# Shaping a minibinder against an acyl carrier protein

A serine at the tip of a helix marks our site: in acyl carrier proteins, this is the residue that receives the phosphopantetheine arm. Our target is an acyl carrier protein from Paenibacillus, and our binder is a helical miniprotein of 92 residues.

Target sequence: MLLMDVKKELGEVLSNGLASTQIQEELHDDTSLLRDIGLDSVQLIELVVAIEQRFGVAVFDDDLSPDLFDKYDRLCNYILNKVNAR

Starting binder: SEEAYDRAFGPPLRGGYFLREVGRAYRRMKRFLEERVEEVLRLESEEEMERFIDRFLRDHPQYDSPELREFFRKALRRYRARARRELERALQ

This is the structural model for those sequences.
Amino acid sequence: MLLMDVKKELGEVLSNGLASTQIQEELHDDTSLLRDIGLDSVQLIELVVAIEQRFGVAVFDDDLSPDLFDKYDRLCNYILNKVNAR
Amino acid sequence: SEEAYDRAFGPPLRGGYFLREVGRAYRRMKRFLEERVEEVLRLESEEEMERFIDRFLRDHPQYDSPELREFFRKALRRYRARARRELERALQ
């Protein structure tokens, strides 16, 4: 799986989970999910669960930090690394 | 920013719960909601929503805390809103 594939797939997860087509226009490598999209705690948990289900990976508590969600590119690389380590 | 951080990483995570525990609770709540979507669509008052959550917690008493109750209220409201939008779209 390529990084570009992860970016596309995660964009779909976010668009579906937030019920917003406008999300796709705001998703750039530097987009902060916390600041720019404005996730709350329910949305954050829902996103983590959706990532685990869609990509078949486990998100560890030790990896869960604000920095992971502060840049879209960083979250996508985290997912890619998890997928490749399977 | 600290405000965005507190919004996303506040209760229940700030309340001492681990991600795996909250994630599991969320998946069980989501399943409970999905199995009862017709009832969820009809929930109107805060009292009705609290009774719905009480029923969930009877099956999952390990999640009965103020922090997780607030989380479940948010999850219920978000699910109900999404389900209502999907129904409206389907009826066009």

At the outset, the binder's helix 1 lies against that serine, Ser41, and against target Leu34, Leu44 and Pro66. Helix 2 covers target Ile45, Val49 and Leu64, while helix 4 gathers around target Val42.

We judge each mutation by how a predicted interface responds, so structures and outcomes alike are computed, not measured. Every variant is built on the best design so far, which we call the reference, and its mutations carry forward only if it becomes the new reference.

## Variant 1

Gly23→Val/Phe71→Ser gives a poorer predicted binder. In the reference, Gly23 on helix 2 only grazes target Ile45, while Phe71 on helix 4 rests against target Val42 and Ile45. The variant cannot be placed reliably on the target. Losing the ring is a plausible cause, but we cannot separate the two mutations.

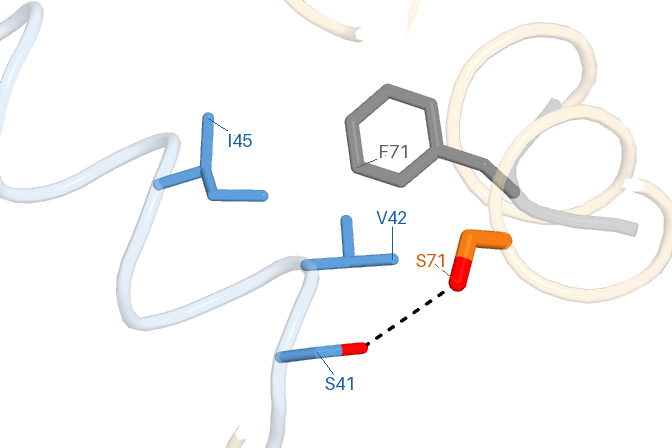
Phe71→Ser, with the old side chain in gray, the new one in orange, and target Ser41, Val42 and Ile45 in blue. Throughout, dashed lines are the polar contacts of just the one model drawn; the text goes by what most predictions agree on, which may be fewer bonds.

## Variant 2

With Ala4→Tyr/Val22→Ile/Lys74→Glu, predicted binding is essentially unchanged, so the reference stays. Tyr4 meets target Leu34 and Arg35, as alanine does, and Ile22 remains on target Ile45. Glu74 almost lets go of target Val42, while binder Leu13 picks up target Ile45 and Leu64. Small gains and losses may cancel.

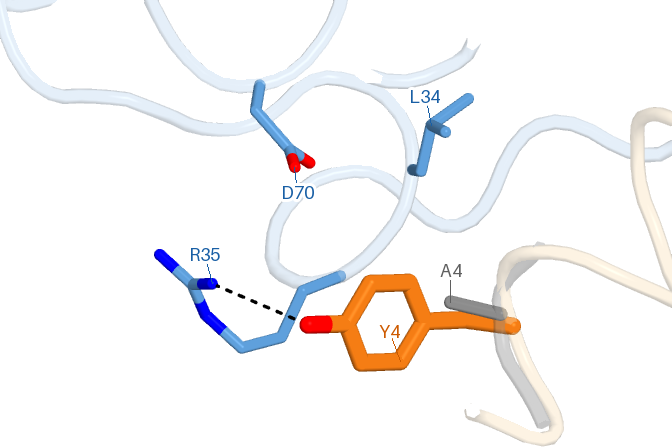
Ala4→Tyr beside target Leu34, Arg35 and Asp70.

## Variant 3

Arg7→Tyr/Phe71→Tyr decreases predicted affinity. The reference's Arg7, on helix 1, hydrogen-bonds to the backbone of target Leu34 and lies along Gly38 and Asp40. Tyrosine removes a positive charge beside that aspartate, and at position 71 it adds a hydroxyl near nonpolar side chains. Either could hurt, but we have no dependable complex to inspect.

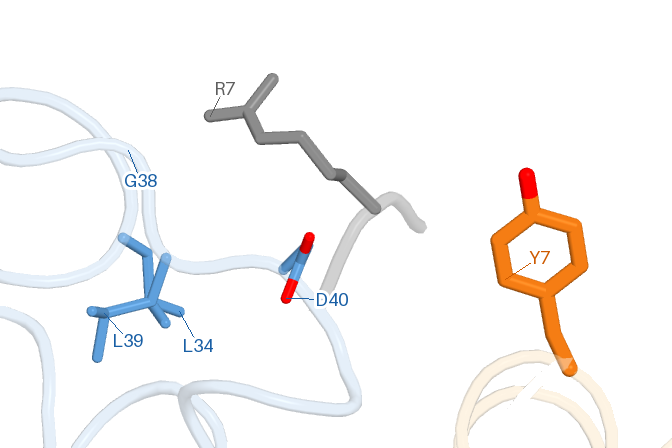
Arg7→Tyr, overlaid on the reference's pose, with target Leu34, Gly38, Leu39 and Asp40.

## Variant 4

Next comes Leu13→Thr/Arg27→Phe/Phe71→Tyr, and predicted binding is reduced. In the reference, Leu13 hardly reaches target Leu44, whereas Arg27 leans on target Val49 and forms a salt bridge with Glu52. Phenylalanine cannot make that bridge. Still, the variant's placement is uncertain, and Tyr71 is again a suspect.

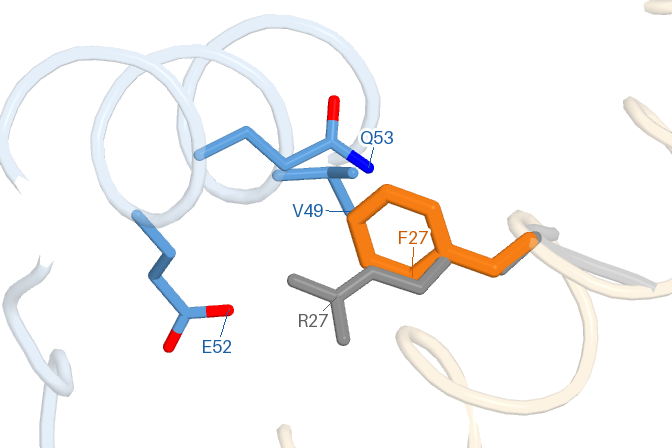
Arg27→Phe, overlaid on the reference's pose, with target Val49, Glu52 and Gln53.

## Variant 5

Phe71→Thr, on its own, is predicted to be harmful. No convincing binding arrangement emerges, and this time a single mutation is responsible. Threonine is probably too short and too polar to replace a phenyl ring over the target's hydrophobic Val42 and Ile45.

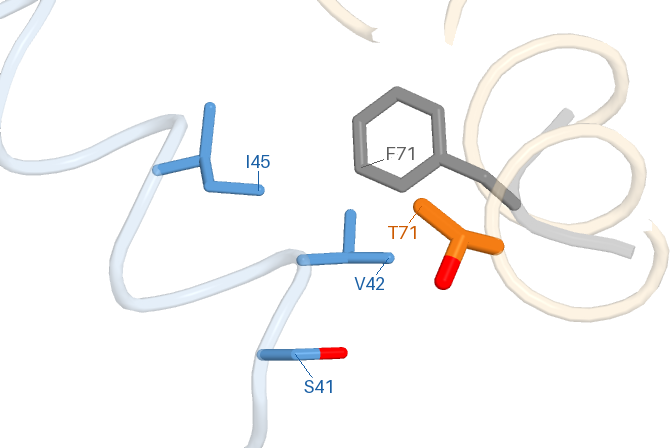
Phe71→Thr beside target Ser41, Val42 and Ile45.

## Variant 6

Gly23→Leu increases predicted affinity, and this variant becomes the reference. Where glycine only skims target Ile45, leucine settles against both Ile45 and Val48. It likely fills an empty hydrophobic space. Leucine also favors a helix more than glycine does, which may steady helix 2.

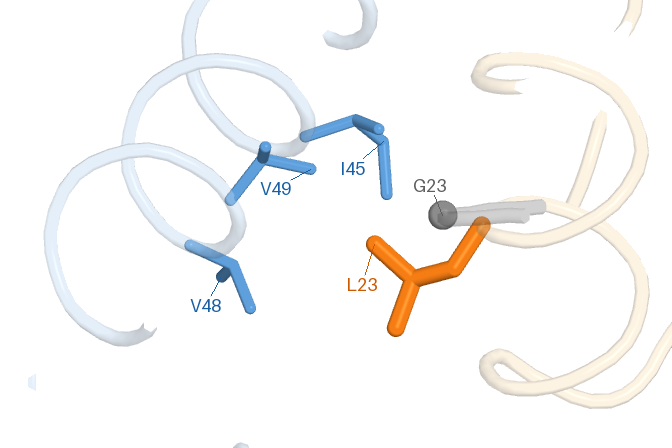
Gly23→Leu with target Ile45, Val48 and Val49.

## Variant 7

Pro12→Leu/Lys74→Arg makes a better predicted binder, and both mutations carry forward. Leu12, like proline, just brushes target Ser41, and Arg74, like lysine, lies on target Val42.

The differences appear nearby. Binder Tyr5 gains target Leu34 and Ser65, binder Phe9 trades target Phe69 for Ser41, and binder Leu19 leaves target Asp61. Removing the proline may let helix 1 resettle, although neither mutation is tested alone.

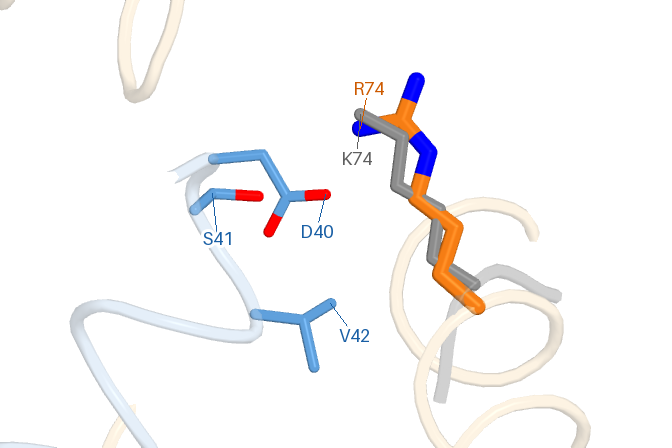
Lys74→Arg near target Asp40, Ser41 and Val42.

## Variant 8

With Tyr5→Phe/Lys30→Gln/Phe71→Tyr, predicted affinity decreases sharply. Phe5 keeps its packing and adds target Phe69, but loses tyrosine's hydrogen bond to the backbone of target Leu64. Gln30 gives up a marginal touch on target Gln53. Tyr71 still covers target Ser41, Val42 and Ile45, where burying a hydroxyl could be costly. We cannot apportion the loss.

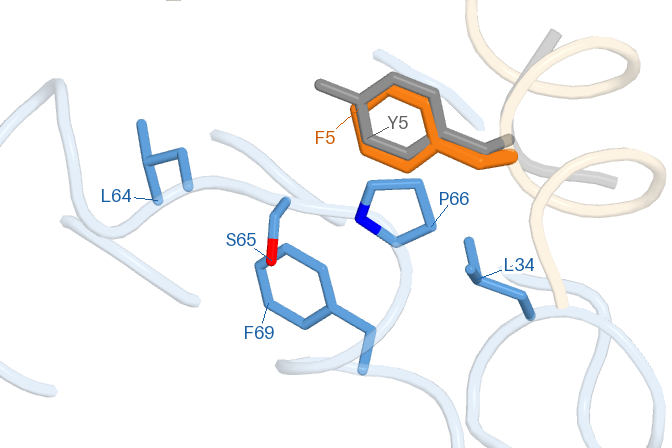
Tyr5→Phe among target Leu34, Leu64, Ser65, Pro66 and Phe69.

## Variant 9

Tyr5→Trp/Asp59→Gly improves predicted binding, giving us a new reference. Trp5 retains target Leu34, Ser65 and Pro66, and spreads onto Leu64 and Phe69. The broad indole may cover this largely nonpolar patch well enough to outweigh tyrosine's hydrogen bond.

Binder Arg82 also gains target Gly17. Position 59, on helix 3, makes no lasting contact before or after, though it could act indirectly.

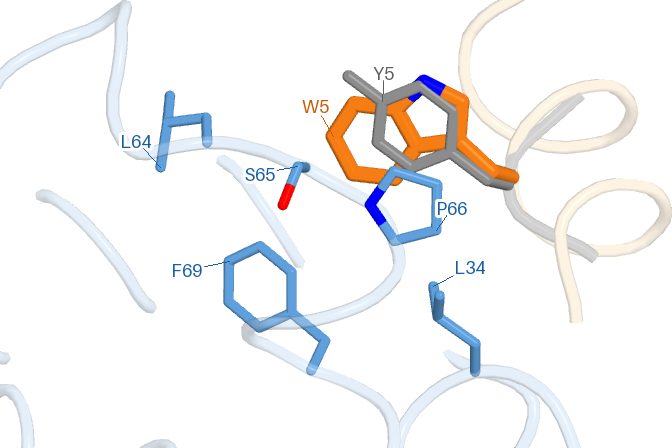
Tyr5→Trp among target Leu34, Leu64, Ser65, Pro66 and Phe69.

## Variant 10

Glu2→Arg/Lys30→Asp is predicted to be harmful. Arg2 sits more closely on target Pro66 than glutamate does, while Asp30 loses lysine's faint contact with target Gln53. These contacts explain little. Both mutations reverse a charge, and aspartate may be unwelcome facing an acidic target.

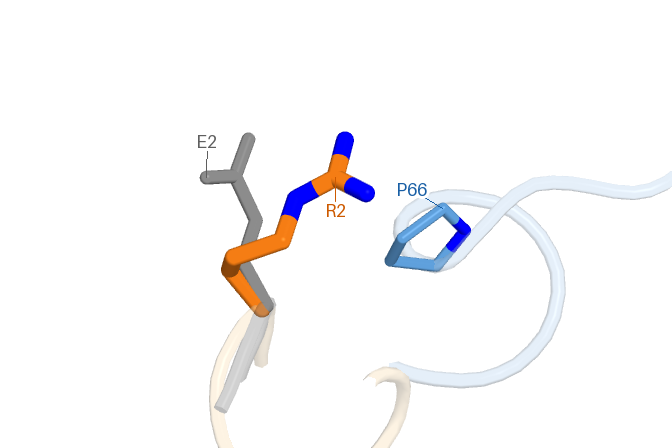
Glu2→Arg beside target Pro66.

## Variant 11

Phe9→Tyr/Arg74→Ile/Arg82→Ser yields a far poorer predicted binder. By now, the reference's Phe9 nestles among target Ser41, Leu44 and Ile45; tyrosine meets Leu64 instead. Ile74 touches target Asp40 and Val42 but loses arginine's hydrogen bond to Ser41.

Ser82 gives up the salt bridge to target Glu46, and the bridge from binder Arg27 to target Glu52 disappears too. Disturbed packing and lost charge pairing probably both contribute, despite some new contacts along helix 2.

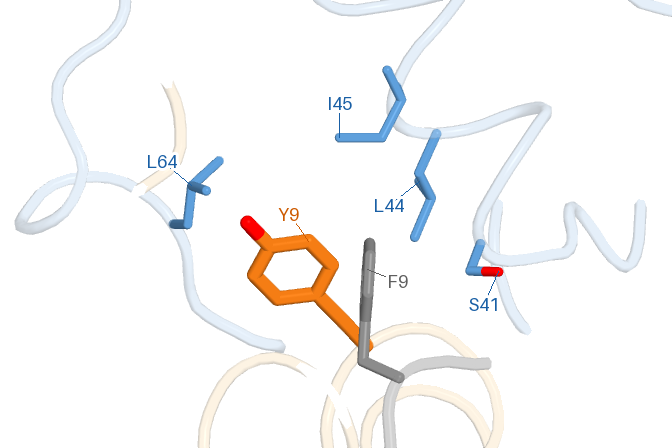
Phe9→Tyr with target Ser41, Leu44, Ile45 and Leu64.

## Variant 12

Phe18→Ser/Ser65→Ala/Leu68→Met is predicted to be helpful, and all three mutations join the reference. Binder positions 18 and 65 lie in loops and 68 in helix 4, and none holds a stable contact with the target in either design. Elsewhere, binder Arg78 and Arg82 lose contacts with target Leu18 and Gly17, respectively. The interface does not account for this gain.

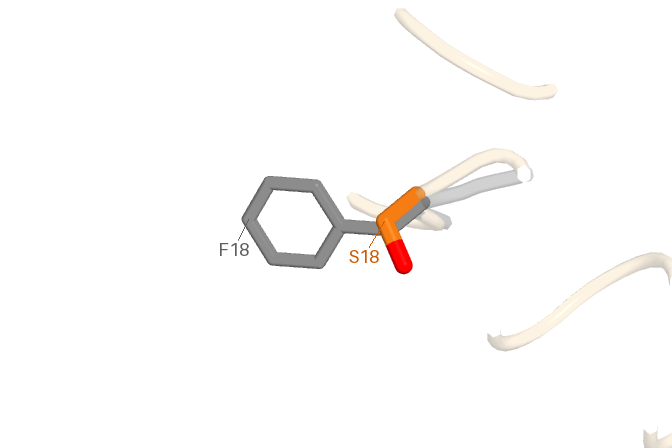
Phe18→Ser, with no target residue near enough to draw.

## Variant 13

For Phe9→His/Val22→Ile/Leu23→Val, predicted binding is greatly reduced. His9 keeps target Leu44 but loses Ser41 and Ile45, and the shorter Val23 no longer reaches target Val48. Ile22 stays on target Ile45. Thinner hydrophobic cover from positions 9 and 23 is the likeliest explanation.

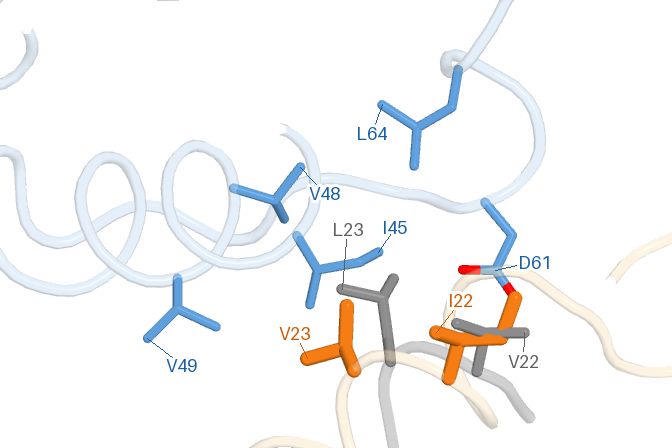
Leu23→Val/Val22→Ile with target Ile45, Val48, Val49, Asp61 and Leu64.

## Variant 14

Ala4→Glu/Leu12→Arg/Leu19→Phe brings a large decrease in predicted affinity. Glu4 gains a salt bridge to target Arg35, but also sits near the like charge of target Asp70. Arg12 loses leucine's light touch on target Ser41.

Phe19 adds target Ile45 to its Leu64 contact, while binder Trp5 loses Leu64 and binder Phe71 loses Ser41. Repulsion, crowding or both may outweigh the new bridge.

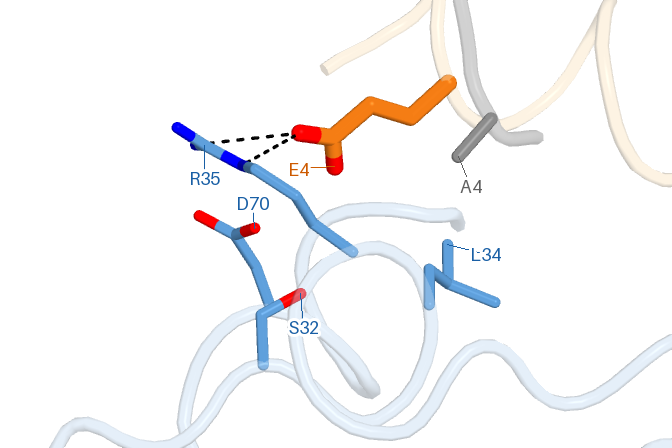
Ala4→Glu near target Ser32, Leu34, Arg35 and Asp70.

## Variant 15

The Trp5→Thr/Phe9→Met/Arg20→Gln variant is a poorer predicted binder. Of the whole patch under tryptophan, Thr5 retains only target Pro66, and Met9 falls short of target Ile45. Gln20 replaces a salt bridge to target Asp61 with a hydrogen bond to its backbone. The loss of aromatic surface on helix 1 seems the most probable cost.

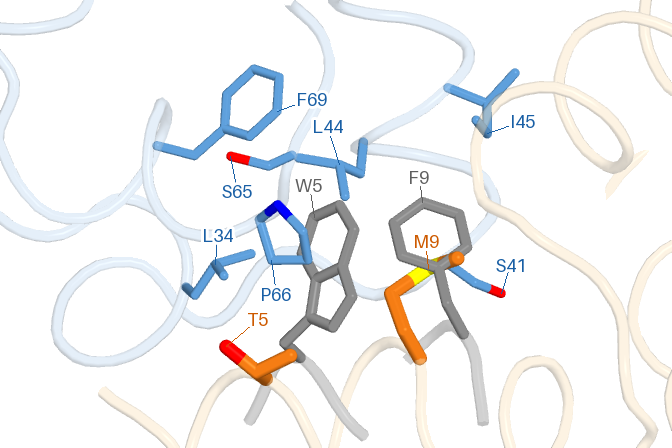
Trp5→Thr/Phe9→Met with target Leu34, Ser41, Leu44, Ile45, Ser65, Pro66 and Phe69.

## Variant 16

Ala8→Val/Arg20→His is predicted to be harmless, but brings no clear gain and is not kept. Val8 adds target Leu44 to its contacts with Asp40 and Ser41. His20 hydrogen-bonds to target Asp61 where arginine forms a salt bridge. Either that bridge is dispensable, or the extra packing makes up for it.

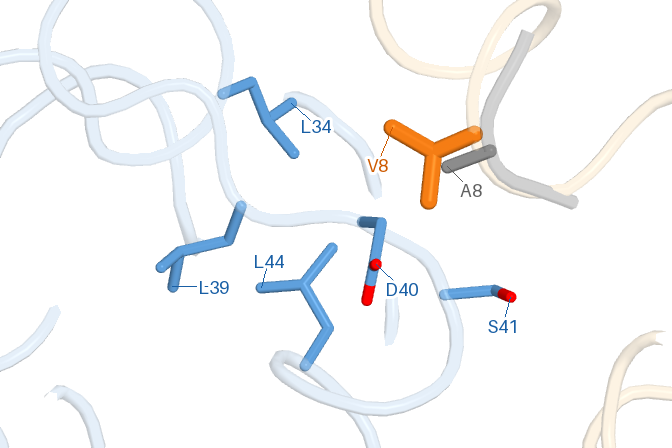
Ala8→Val beside target Leu34, Leu39, Asp40, Ser41 and Leu44.

## Variant 17

With Phe9→Trp alone, predicted affinity decreases. Tryptophan touches target Ser41, Leu44 and Ile45 just as phenylalanine does, and new contacts even appear elsewhere, including a salt bridge from binder Arg20 to target Asp62. The contacts therefore offer no explanation. Perhaps the larger ring fits this spot less comfortably.

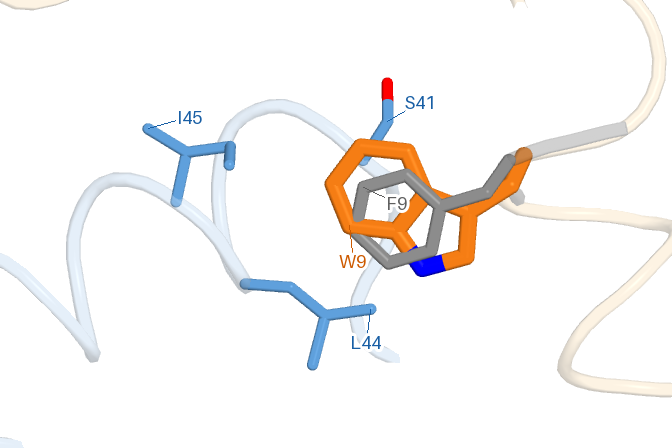
Phe9→Trp against target Ser41, Leu44 and Ile45.

## Variant 18

Leu19→Pro/Ala75→Gly/Arg82→Lys strongly reduces predicted binding. Leucine's packing against target Leu64 dwindles to a graze, and Lys82 fails to hold arginine's salt bridge with target Glu46. Position 75 stays at the fringe of target Val42. Proline and glycine both tend to destabilize helices, so the fold may suffer as well.

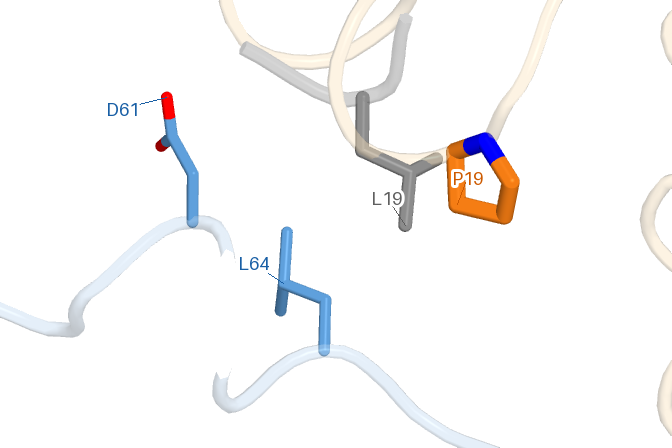
Leu19→Pro near target Asp61 and Leu64.

## Variant 19

With Val22→Ile/Phe72→Leu/Glu88→Arg, predicted binding is improved, and the mutations are kept. Ile22 rests on target Ile45 as valine does, while positions 72 and 88 on helix 4 have no persistent target contact before or after.

Isoleucine may fit more snugly, though it also appears in variants 2 and 13, neither of which improves. Arg88 may attract the acidic target from a distance. The contacts do not settle the matter.

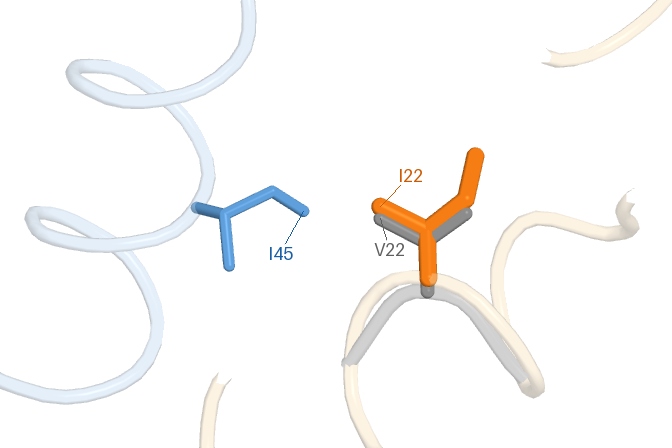
Val22→Ile beside target Ile45.

## The resulting design

Variant 19 is the best design overall, a far better predicted binder than the start, with a confidently modelled interface. It accumulates the mutations of variants 6, 7, 9, 12 and 19.

Final binder: SEEAWDRAFGPLLRGGYSLREILRAYRRMKRFLEERVEEVLRLESEEEMERFIDRFLRGHPQYDAPEMREFLRRALRRYRARARRELRRALQ

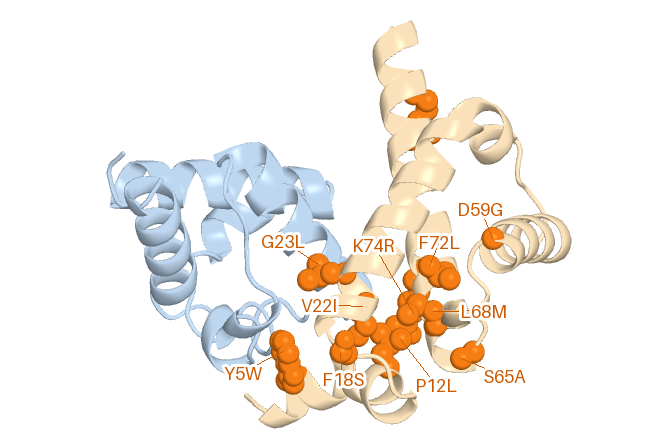
The final complex, with the target in pale blue, the binder in pale orange, and side chains that differ from the start as orange spheres.

## What this target wants

The predictions favor close hydrophobic cover around target Ile45, supplied by binder Phe9, Ile22, Leu23, Tyr26 and Phe71. Single mutations give the firmest lessons: leucine is preferred to glycine at 23, phenylalanine to tryptophan at 9, and phenylalanine to threonine at 71. Beside this core, the target patch of Leu34, Leu64, Pro66 and Phe69 appears to suit a broad aromatic at binder position 5, with Leu19 alongside on target Leu64.

Around the edge, the favored design answers acids with arginines: binder Arg20 pairs with target Asp61, Arg27 with target Glu52, and Arg78 and Arg82 with target Glu46. No variant tests these bridges in isolation, and position 20 tolerates histidine, at least alongside Val8.

The predictions argue against shrinking the core side chains or making them polar. They also suggest, from combined mutations only, avoiding tyrosine at binder positions 9 and 71, acids at 4 and 30, and helix breakers at 19 and 75. Above all, they favor side chains sized to the space available, since added contacts do not always raise predicted affinity.